Side-chain replacements in a minibinder against a Magnetococcus UPF0033 protein

The target was the UPF0033 domain-containing protein from Magnetococcus.

Target sequence: MTTQFALDHITPDHSVDASNLLCPMPILKAESAMMEVKRGGVLEVRATDRGITKDLPAWSDVNGHQFLGFKEEGNLFIGLVRKG

Starting minibinder sequence: MKFKDILKLLKEFLEKQGLSEKDQEKFLKSFRKMVKEVLGEDVDEPPGPYLISLFLTIFLVQMRKQHPEVAESPKFERDFKKLVKEIKSQ

Modelled complex:
């Protein structure tokens, strides 16, 4: 897992706002948004449901993506995933 | 591939990982309940790629939670990658 400092220097190619959505909606939005990302590109997923901390890494594993880590800003979880 | 076919493959996978028949049944019962909550009802129709991805994600999260000693092993990781490829190829 990449450190918070290293994550702050990654500029995502796409960002999806899944704030105020409950499981499984953030993962469904991430799946759809990843279609717009080139291989090697980075998707940012913004969510407020704590379930995302387990769902997004698992989703990345299932789809062959690289989970890079989470940043937290207040109640917001900001996950970064590199498309595999 | 219908959801019941995916469940059959998941049960075979759990057996391959060495879970007892009792643990397999208990796990699959809870898994089916979670999937039903997502879909709201009957799963006779074949799920699309998005739902398959979601179901496999739920499966993996729950395996890591309920049986971490199994789910965190290199054997599980290799076998699970093969299972995912098999399911998605249909």
């Amino acid at each position: 897992m990449t450190t918070q400092f290293a994550l702050d220097h990654i500029t995502p190619d796409h960002s999806v706002d899944a704030s105020n959505l409950l499981c499984p909606m953030p993962i469904l939005k991430a799946e759809s948004a990843m279609m717009e990302v080139k291989r090697g590109g980075v998707l940012e997923v913004r969510a407020t449901d704590r379930g995302i901390t387990k769902d997004l890494p698992a989703w990345s594993d299932v789809n062959g993506h690289q989970f890079l880590g989470f940043k937290e800003e207040g109640n917001l979880f900001i996950g970064l995933v590199r498309k595999g | 591939m219908k959801f019941k076919d995916i469940l059959k493959l998941l049960k075979e996978f759990l057996e391959k990982q060495g879970l007892s028949e009792k643990d397999q049944e208990k796990f699959l019962k809870s898994f089916r309940k979670m999937v039903k909550e997502v879909l709201g009802e009957d799963v006779d129709e074949p799920p699309g790629p998005y739902l398959i991805s979601l179901f496999l994600t739920i499966f993996l999260v729950q395996m890591r939670k309920q049986h971490p000693e199994v789910a965190e092993s290199p054997k599980f990781e290799r076998d699970f990658k093969k299972l995912v490829k098999e399911i998605k190829s249909q």

All structures and binding outcomes described here were predicted by computation, and none was measured.

The first design introduced S53G/L60K into the third helix of the starting binder, where S53 hydrogen-bonded to target residues E31 and N63, and L60 lay against target A58. Predicted affinity was much lower, and the binder could no longer be placed reliably on the target. Glycine removes a hydroxyl group and tends to destabilize helices, while lysine brings a charge to a nonpolar contact, so either replacement could have been responsible.

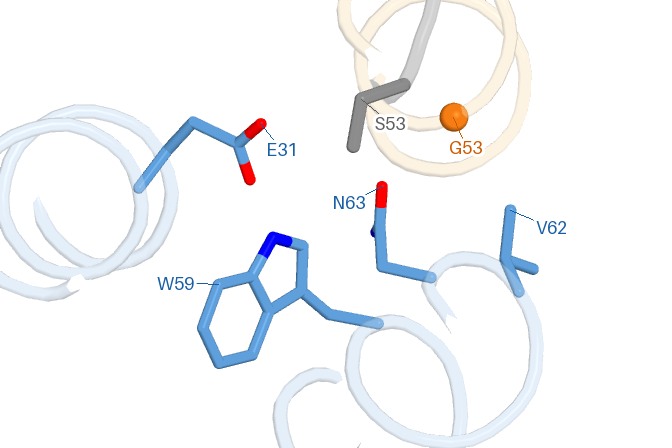
The S53G site with target E31, W59, V62 and N63; in the close-ups the old side chain is gray, the new one orange and the target's residues blue. Throughout, dashed lines are the polar contacts of just the one model drawn; the discussion ignores those that don't recur across predictions.

The starting sequence, still the current lead, next received L56K at a leucine that rested on target V62. This design was a far poorer predicted binder and had no well-defined bound position. Valine offers nothing to compensate for a buried charge, which suggested that this part of the target needs a hydrophobic partner.

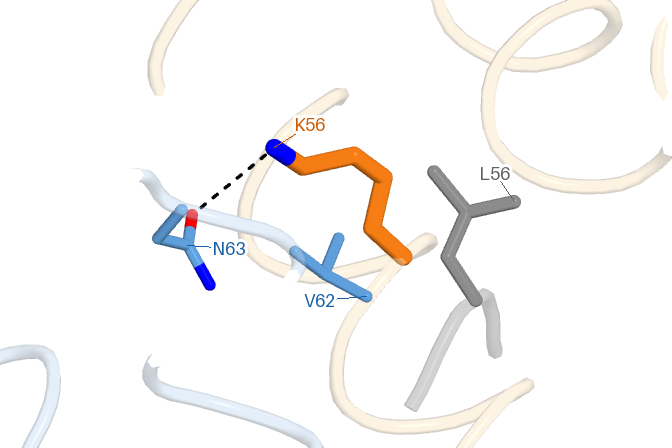
L56K beside target V62 and N63.

M34R altered a methionine in the binder's second helix that had no consistent contact with the target. The replacement was predicted to strengthen binding greatly, and the design became the current lead. R34 formed a hydrogen bond to the backbone of target C23. Arginine is long and ends in several hydrogen-bond donors, so it probably reached a backbone carbonyl that methionine had no means of engaging.

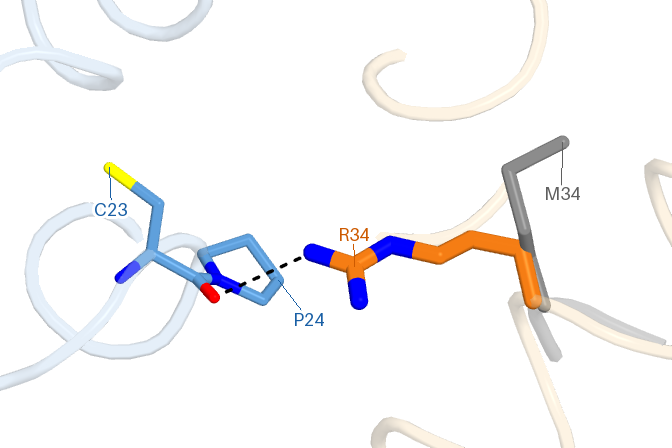
M34R with target C23 and P24.

Near the binder's C-terminus, K88R exchanged a lysine in the fifth helix that hydrogen-bonded to target N63. Predicted binding was sharply reduced, and the modelled arrangement of the two chains became uncertain. Since the positive charge was preserved, the cause may have been shape, as the broad, flat guanidinium group has different geometric requirements from the compact amine of lysine.

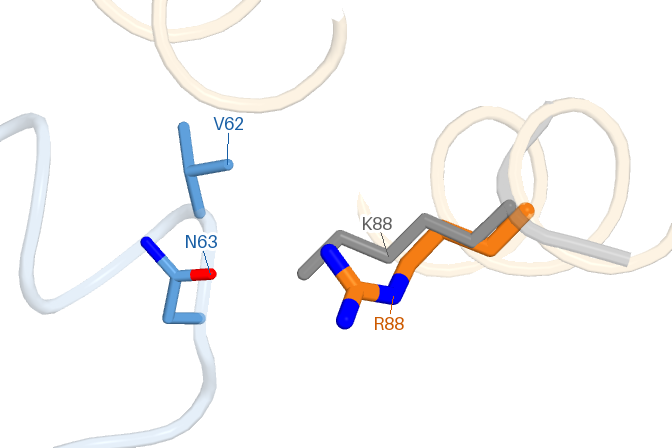
K88R, superimposed on the earlier design's pose, near target V62 and N63.

T57L/L60M changed two residues on the same face of the third helix. T57 sat against target D55, A58 and W59, and L60 also touched target A58. The pair was expected to reduce affinity substantially, and no dependable complex emerged. Leucine may have been too bulky for the space occupied by threonine, or flexible methionine may have fitted less well than the original leucine; the two effects could not be separated.

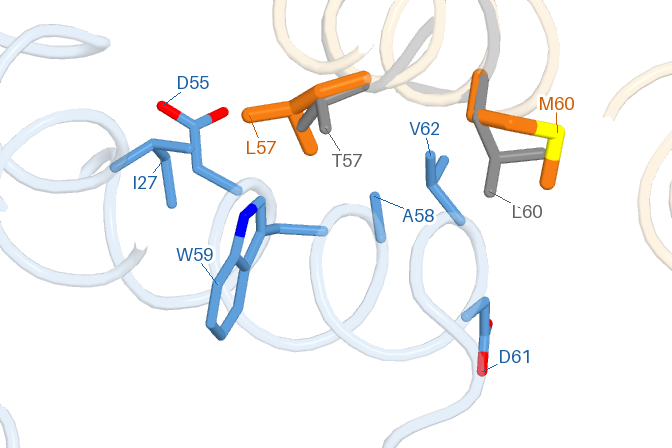
T57L/L60M, superimposed on the earlier design's pose, with target I27, D55, A58, W59, D61 and V62.

With L60A, the leucine covering target A58 was shortened to a methyl group. The result was a much poorer predicted binder whose position on the target was unresolved. Two facing alanines would probably leave a gap where leucine had filled the space. This single replacement showed that position 60 was sensitive in its own right, although it did not establish what lysine or methionine had contributed in the paired designs.

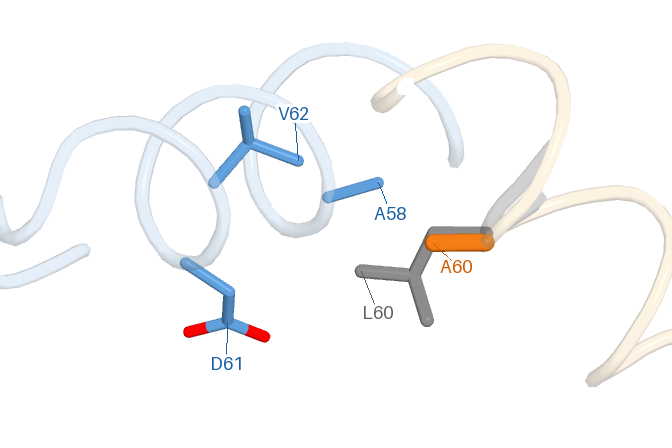
L60A, superimposed on the earlier design's pose, with target A58, D61 and V62.

S53Y placed an aromatic side chain at the serine that bridged target E31 and N63. Predicted affinity was far lower, with no trustworthy binding geometry. Tyrosine retains a hydroxyl but holds it much farther from the backbone, so it probably could neither reproduce the hydrogen bonds of serine nor fit into the same space.

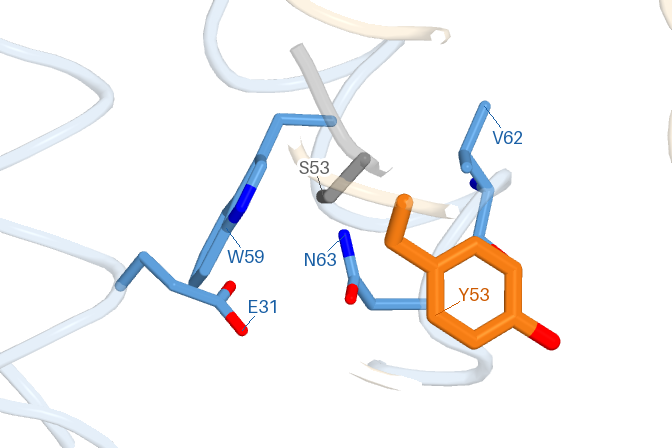
S53Y among target E31, W59, V62 and N63.

One helical turn away, Y50M replaced a tyrosine that in the current lead lay against target E31 and S32. Predicted binding was improved, and this design, carrying M34R/Y50M, took over as the current lead. M50 kept the contact with target E31 and met target L28 in place of S32, while binder T57 lost its contact with target D55. A flexible, nonpolar chain may have settled against the leucine more readily than a rigid ring could.

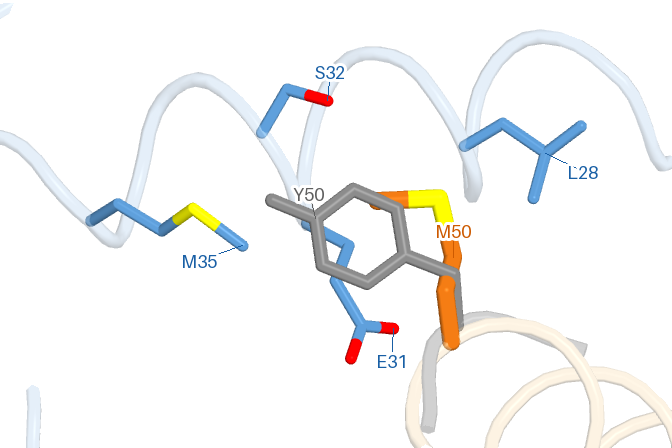
Y50M with target L28, E31, S32 and M35.

V38A trimmed a valine in the second helix that contacted P24, a loop residue of the target. Predicted binding was essentially unchanged, and the replacement was not adopted at this point. A38 still touched the proline, suggesting that one methyl group was enough for this contact.

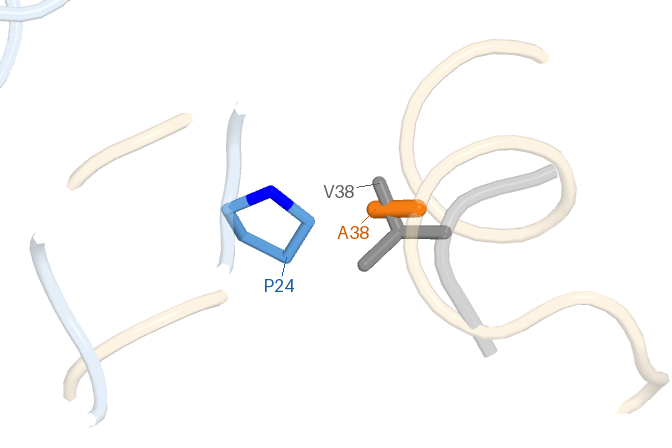
V38A next to target P24.

T57F was then made at the threonine that, in the current lead, contacted target A58 and W59. It was predicted to weaken binding severely, and the binder lacked a convincing placement. Although a phenyl ring can pair well with tryptophan, there was probably no room for one here. Together with the leucine-containing design, this was consistent with a tight size limit at position 57.

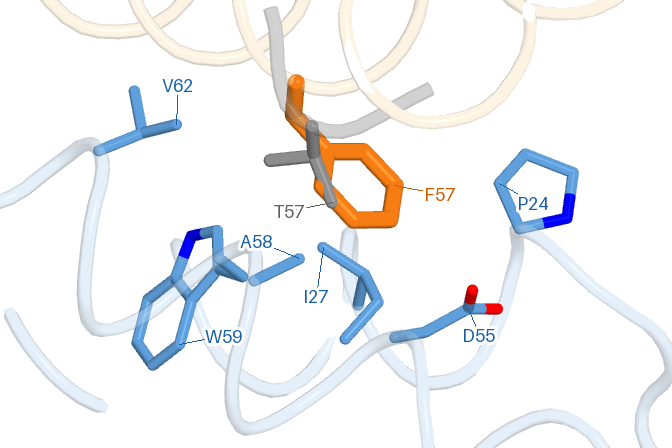
T57F with target P24, I27, D55, A58, W59 and V62.

Two earlier replacements were combined in V38A/K88R. V38 touched target P24, and K88 at this stage hydrogen-bonded to both target N63 and the backbone of target V62. The combination was a poorer predicted binder than the current lead. A38 remained against the proline and binder M50 gained a contact with target S32, but R88 kept only the bond to N63. Because V38A alone had been neutral on the same background, the arginine was the likelier cause.

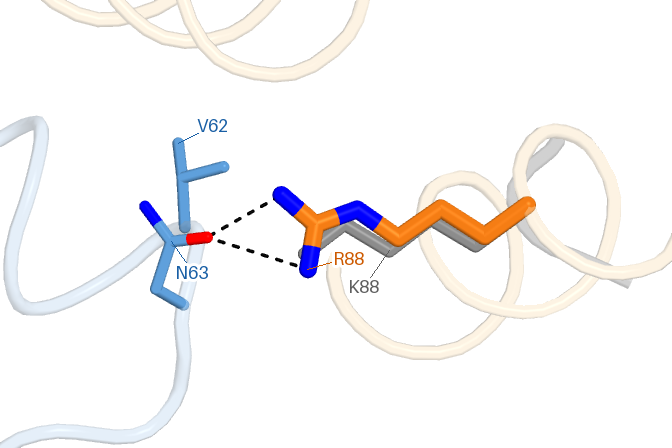
The K88R site with target V62 and N63.

P74A replaced a proline in the fifth helix that made no persistent contact with the target. Predicted affinity stayed about the same, and the current lead was retained. The alanine was likewise clear of the interface, and its greater helix-forming tendency brought no evident benefit.

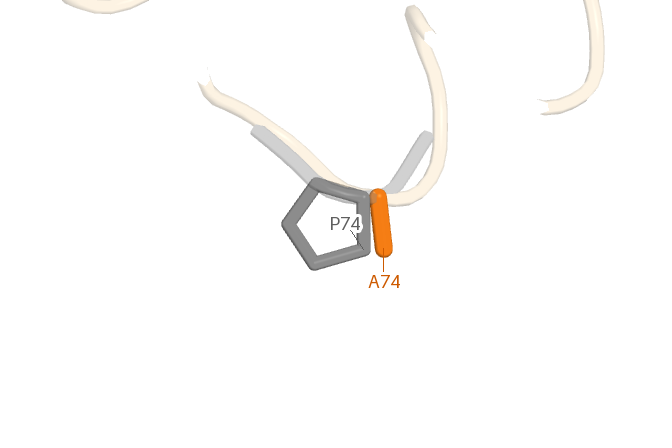
P74A, with no target residue near enough to be drawn.

In the third helix, R64T exchanged the arginine that formed a salt bridge with target D61. This replacement was expected to reduce affinity by a large margin. T64 made no lasting contact with the target, and a new contact between binder L60 and target D61 did not make up the difference. Threonine is short and uncharged, so loss of the ion pair was the probable explanation.

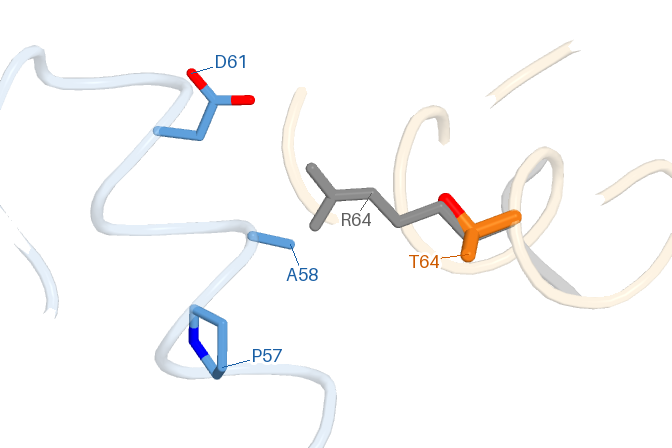
R64T with target P57, A58 and D61.

I58S/R64H changed the same salt-bridging arginine along with binder I58, which only grazed target P24. Predicted binding was again greatly reduced. Neither new side chain engaged the target consistently; binder L60 came against target D61, and binder L54 lost its contact with target L28. Histidine is shorter than arginine and mostly neutral, so the missing salt bridge could account for the result, as with threonine. A contribution from the polar serine at position 58 could not be excluded.

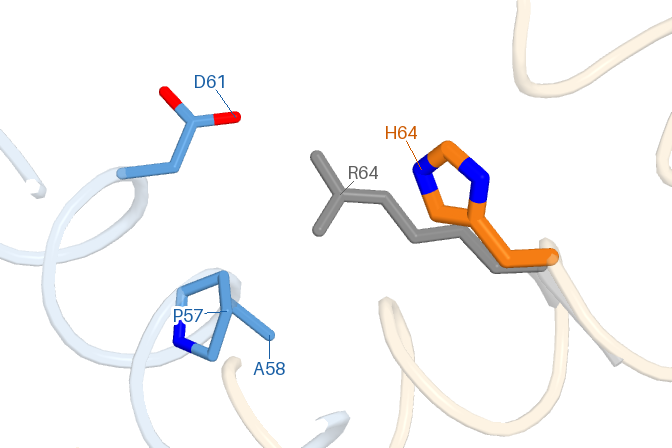
The R64H site with target P57, A58 and D61.

K2S/V38A paired a replacement at an N-terminal loop lysine, which had no regular target contact, with the shortening of the valine on target P24. Predicted affinity was higher, and both replacements were carried forward in a new current lead. S2 stayed away from the target, and A38 kept its contact with the proline. As V38A alone had made no difference, the gain seemed to come from K2S or from the combination, but the contacts did not explain it.

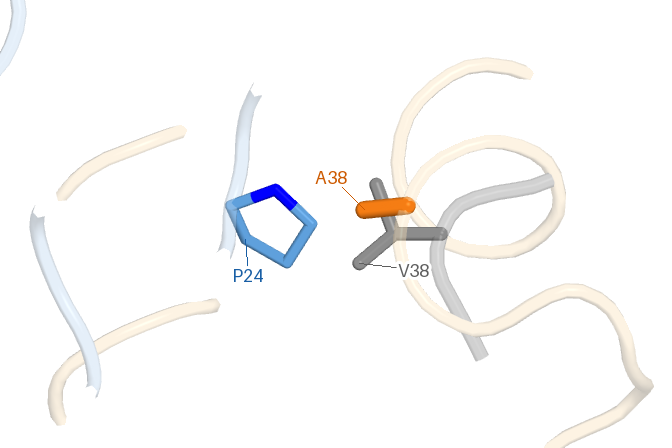
The V38A site beside target P24.

V84I/K88R modified neighboring turns of the fifth helix, where V84 just brushed target V62 and K88 hydrogen-bonded to target N63. The pair was predicted to weaken binding and was set aside. This was despite I84 lying more fully against V62 and R88 bonding to both N63 and the V62 backbone, so the contacts alone did not account for the outcome. Every design containing K88R had fared worse than its parent, which cast suspicion on the arginine, although V84I was not tested separately.

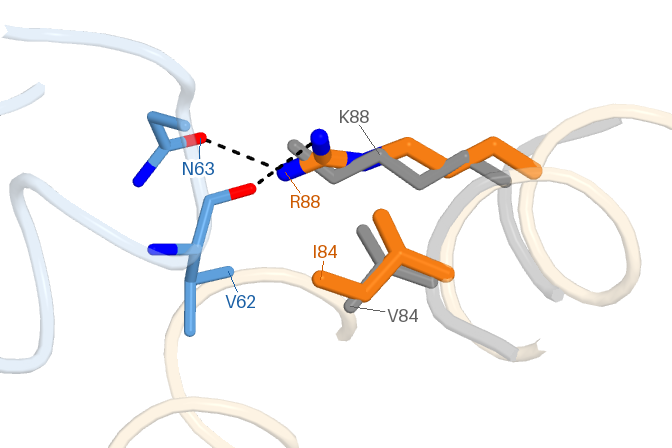
V84I/K88R with target V62 and N63.

V61I added a methylene group to a third-helix valine that rested against target K54. This made for a poorer predicted binder. I61 contacted target D55 and A58 instead of K54, suggesting that the larger side chain had to shift to a less suitable position, with nonpolar bulk beside an aspartate.

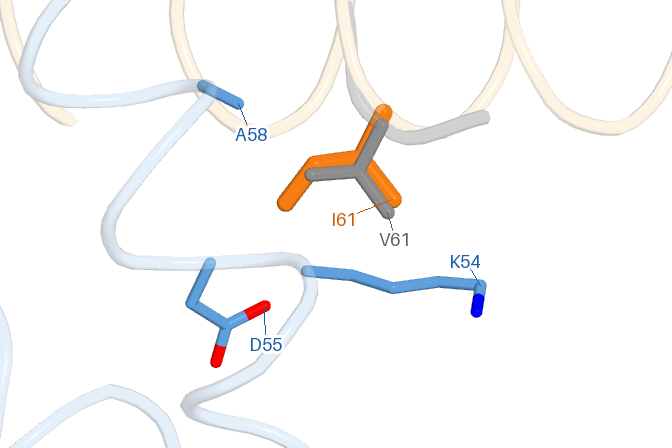
V61I with target K54, D55 and A58.

E72A removed a negative charge from the fourth helix, at a residue with no stable target contact. Predicted binding was effectively unchanged, and the current lead stood. A72 did not engage the target either, as would be expected of a position outside the interface.

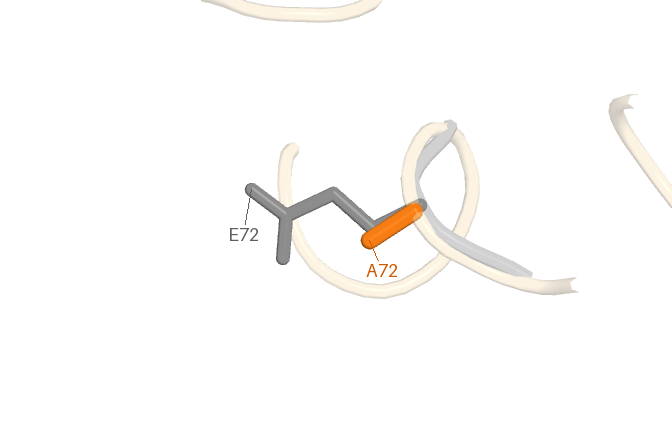
E72A, with no target residue within drawing range.

The best design overall carried K2S/M34R/V38A/Y50M and was a far better predicted binder than the starting sequence, with a confidently modelled interface.

Final sequence: MSFKDILKLLKEFLEKQGLSEKDQEKFLKSFRKRVKEALGEDVDEPPGPMLISLFLTIFLVQMRKQHPEVAESPKFERDFKKLVKEIKSQ

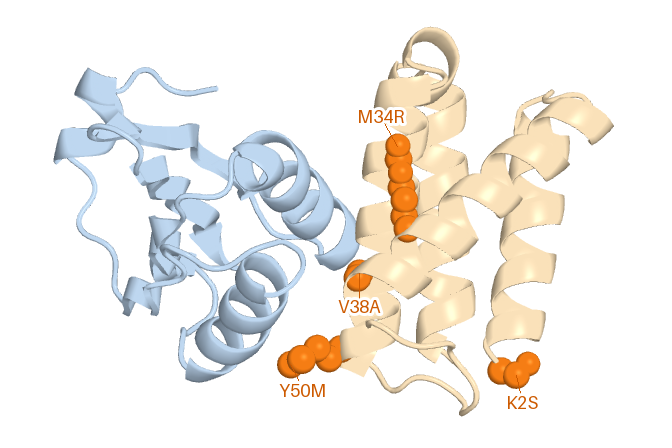
The whole final complex, with the target pale blue, the binder pale orange and the side chains that differ from the start shown as orange spheres.

Taken together, the predictions favored a binder whose third helix fitted closely against the target, with small side chains at its center. These were S53, hydrogen-bonded to target E31 and N63, and T57, against target D55, A58 and W59. Around them the predictions favored medium-sized hydrophobic residues: L56 on target V62, L60 on target A58, V61 on target K54, and a flexible M50 across target L28, E31 and S32. Binder L54, on target P24 and L28, and F80, on target V62, also contributed contacts but were never varied. At position 38, alanine sufficed against target P24.

Three basic residues on the binder were also favored: R64 to pair with target D61, K88 to bond with target N63, and R34. The last gave a large predicted gain when it reached the backbone of target C23, although that bond was not among the consistent contacts of the final model. The predictions argued against aromatic bulk at positions 53 and 57, lysine at 56, alanine at 60, isoleucine at 61, a short or neutral side chain at 64, and arginine at 88.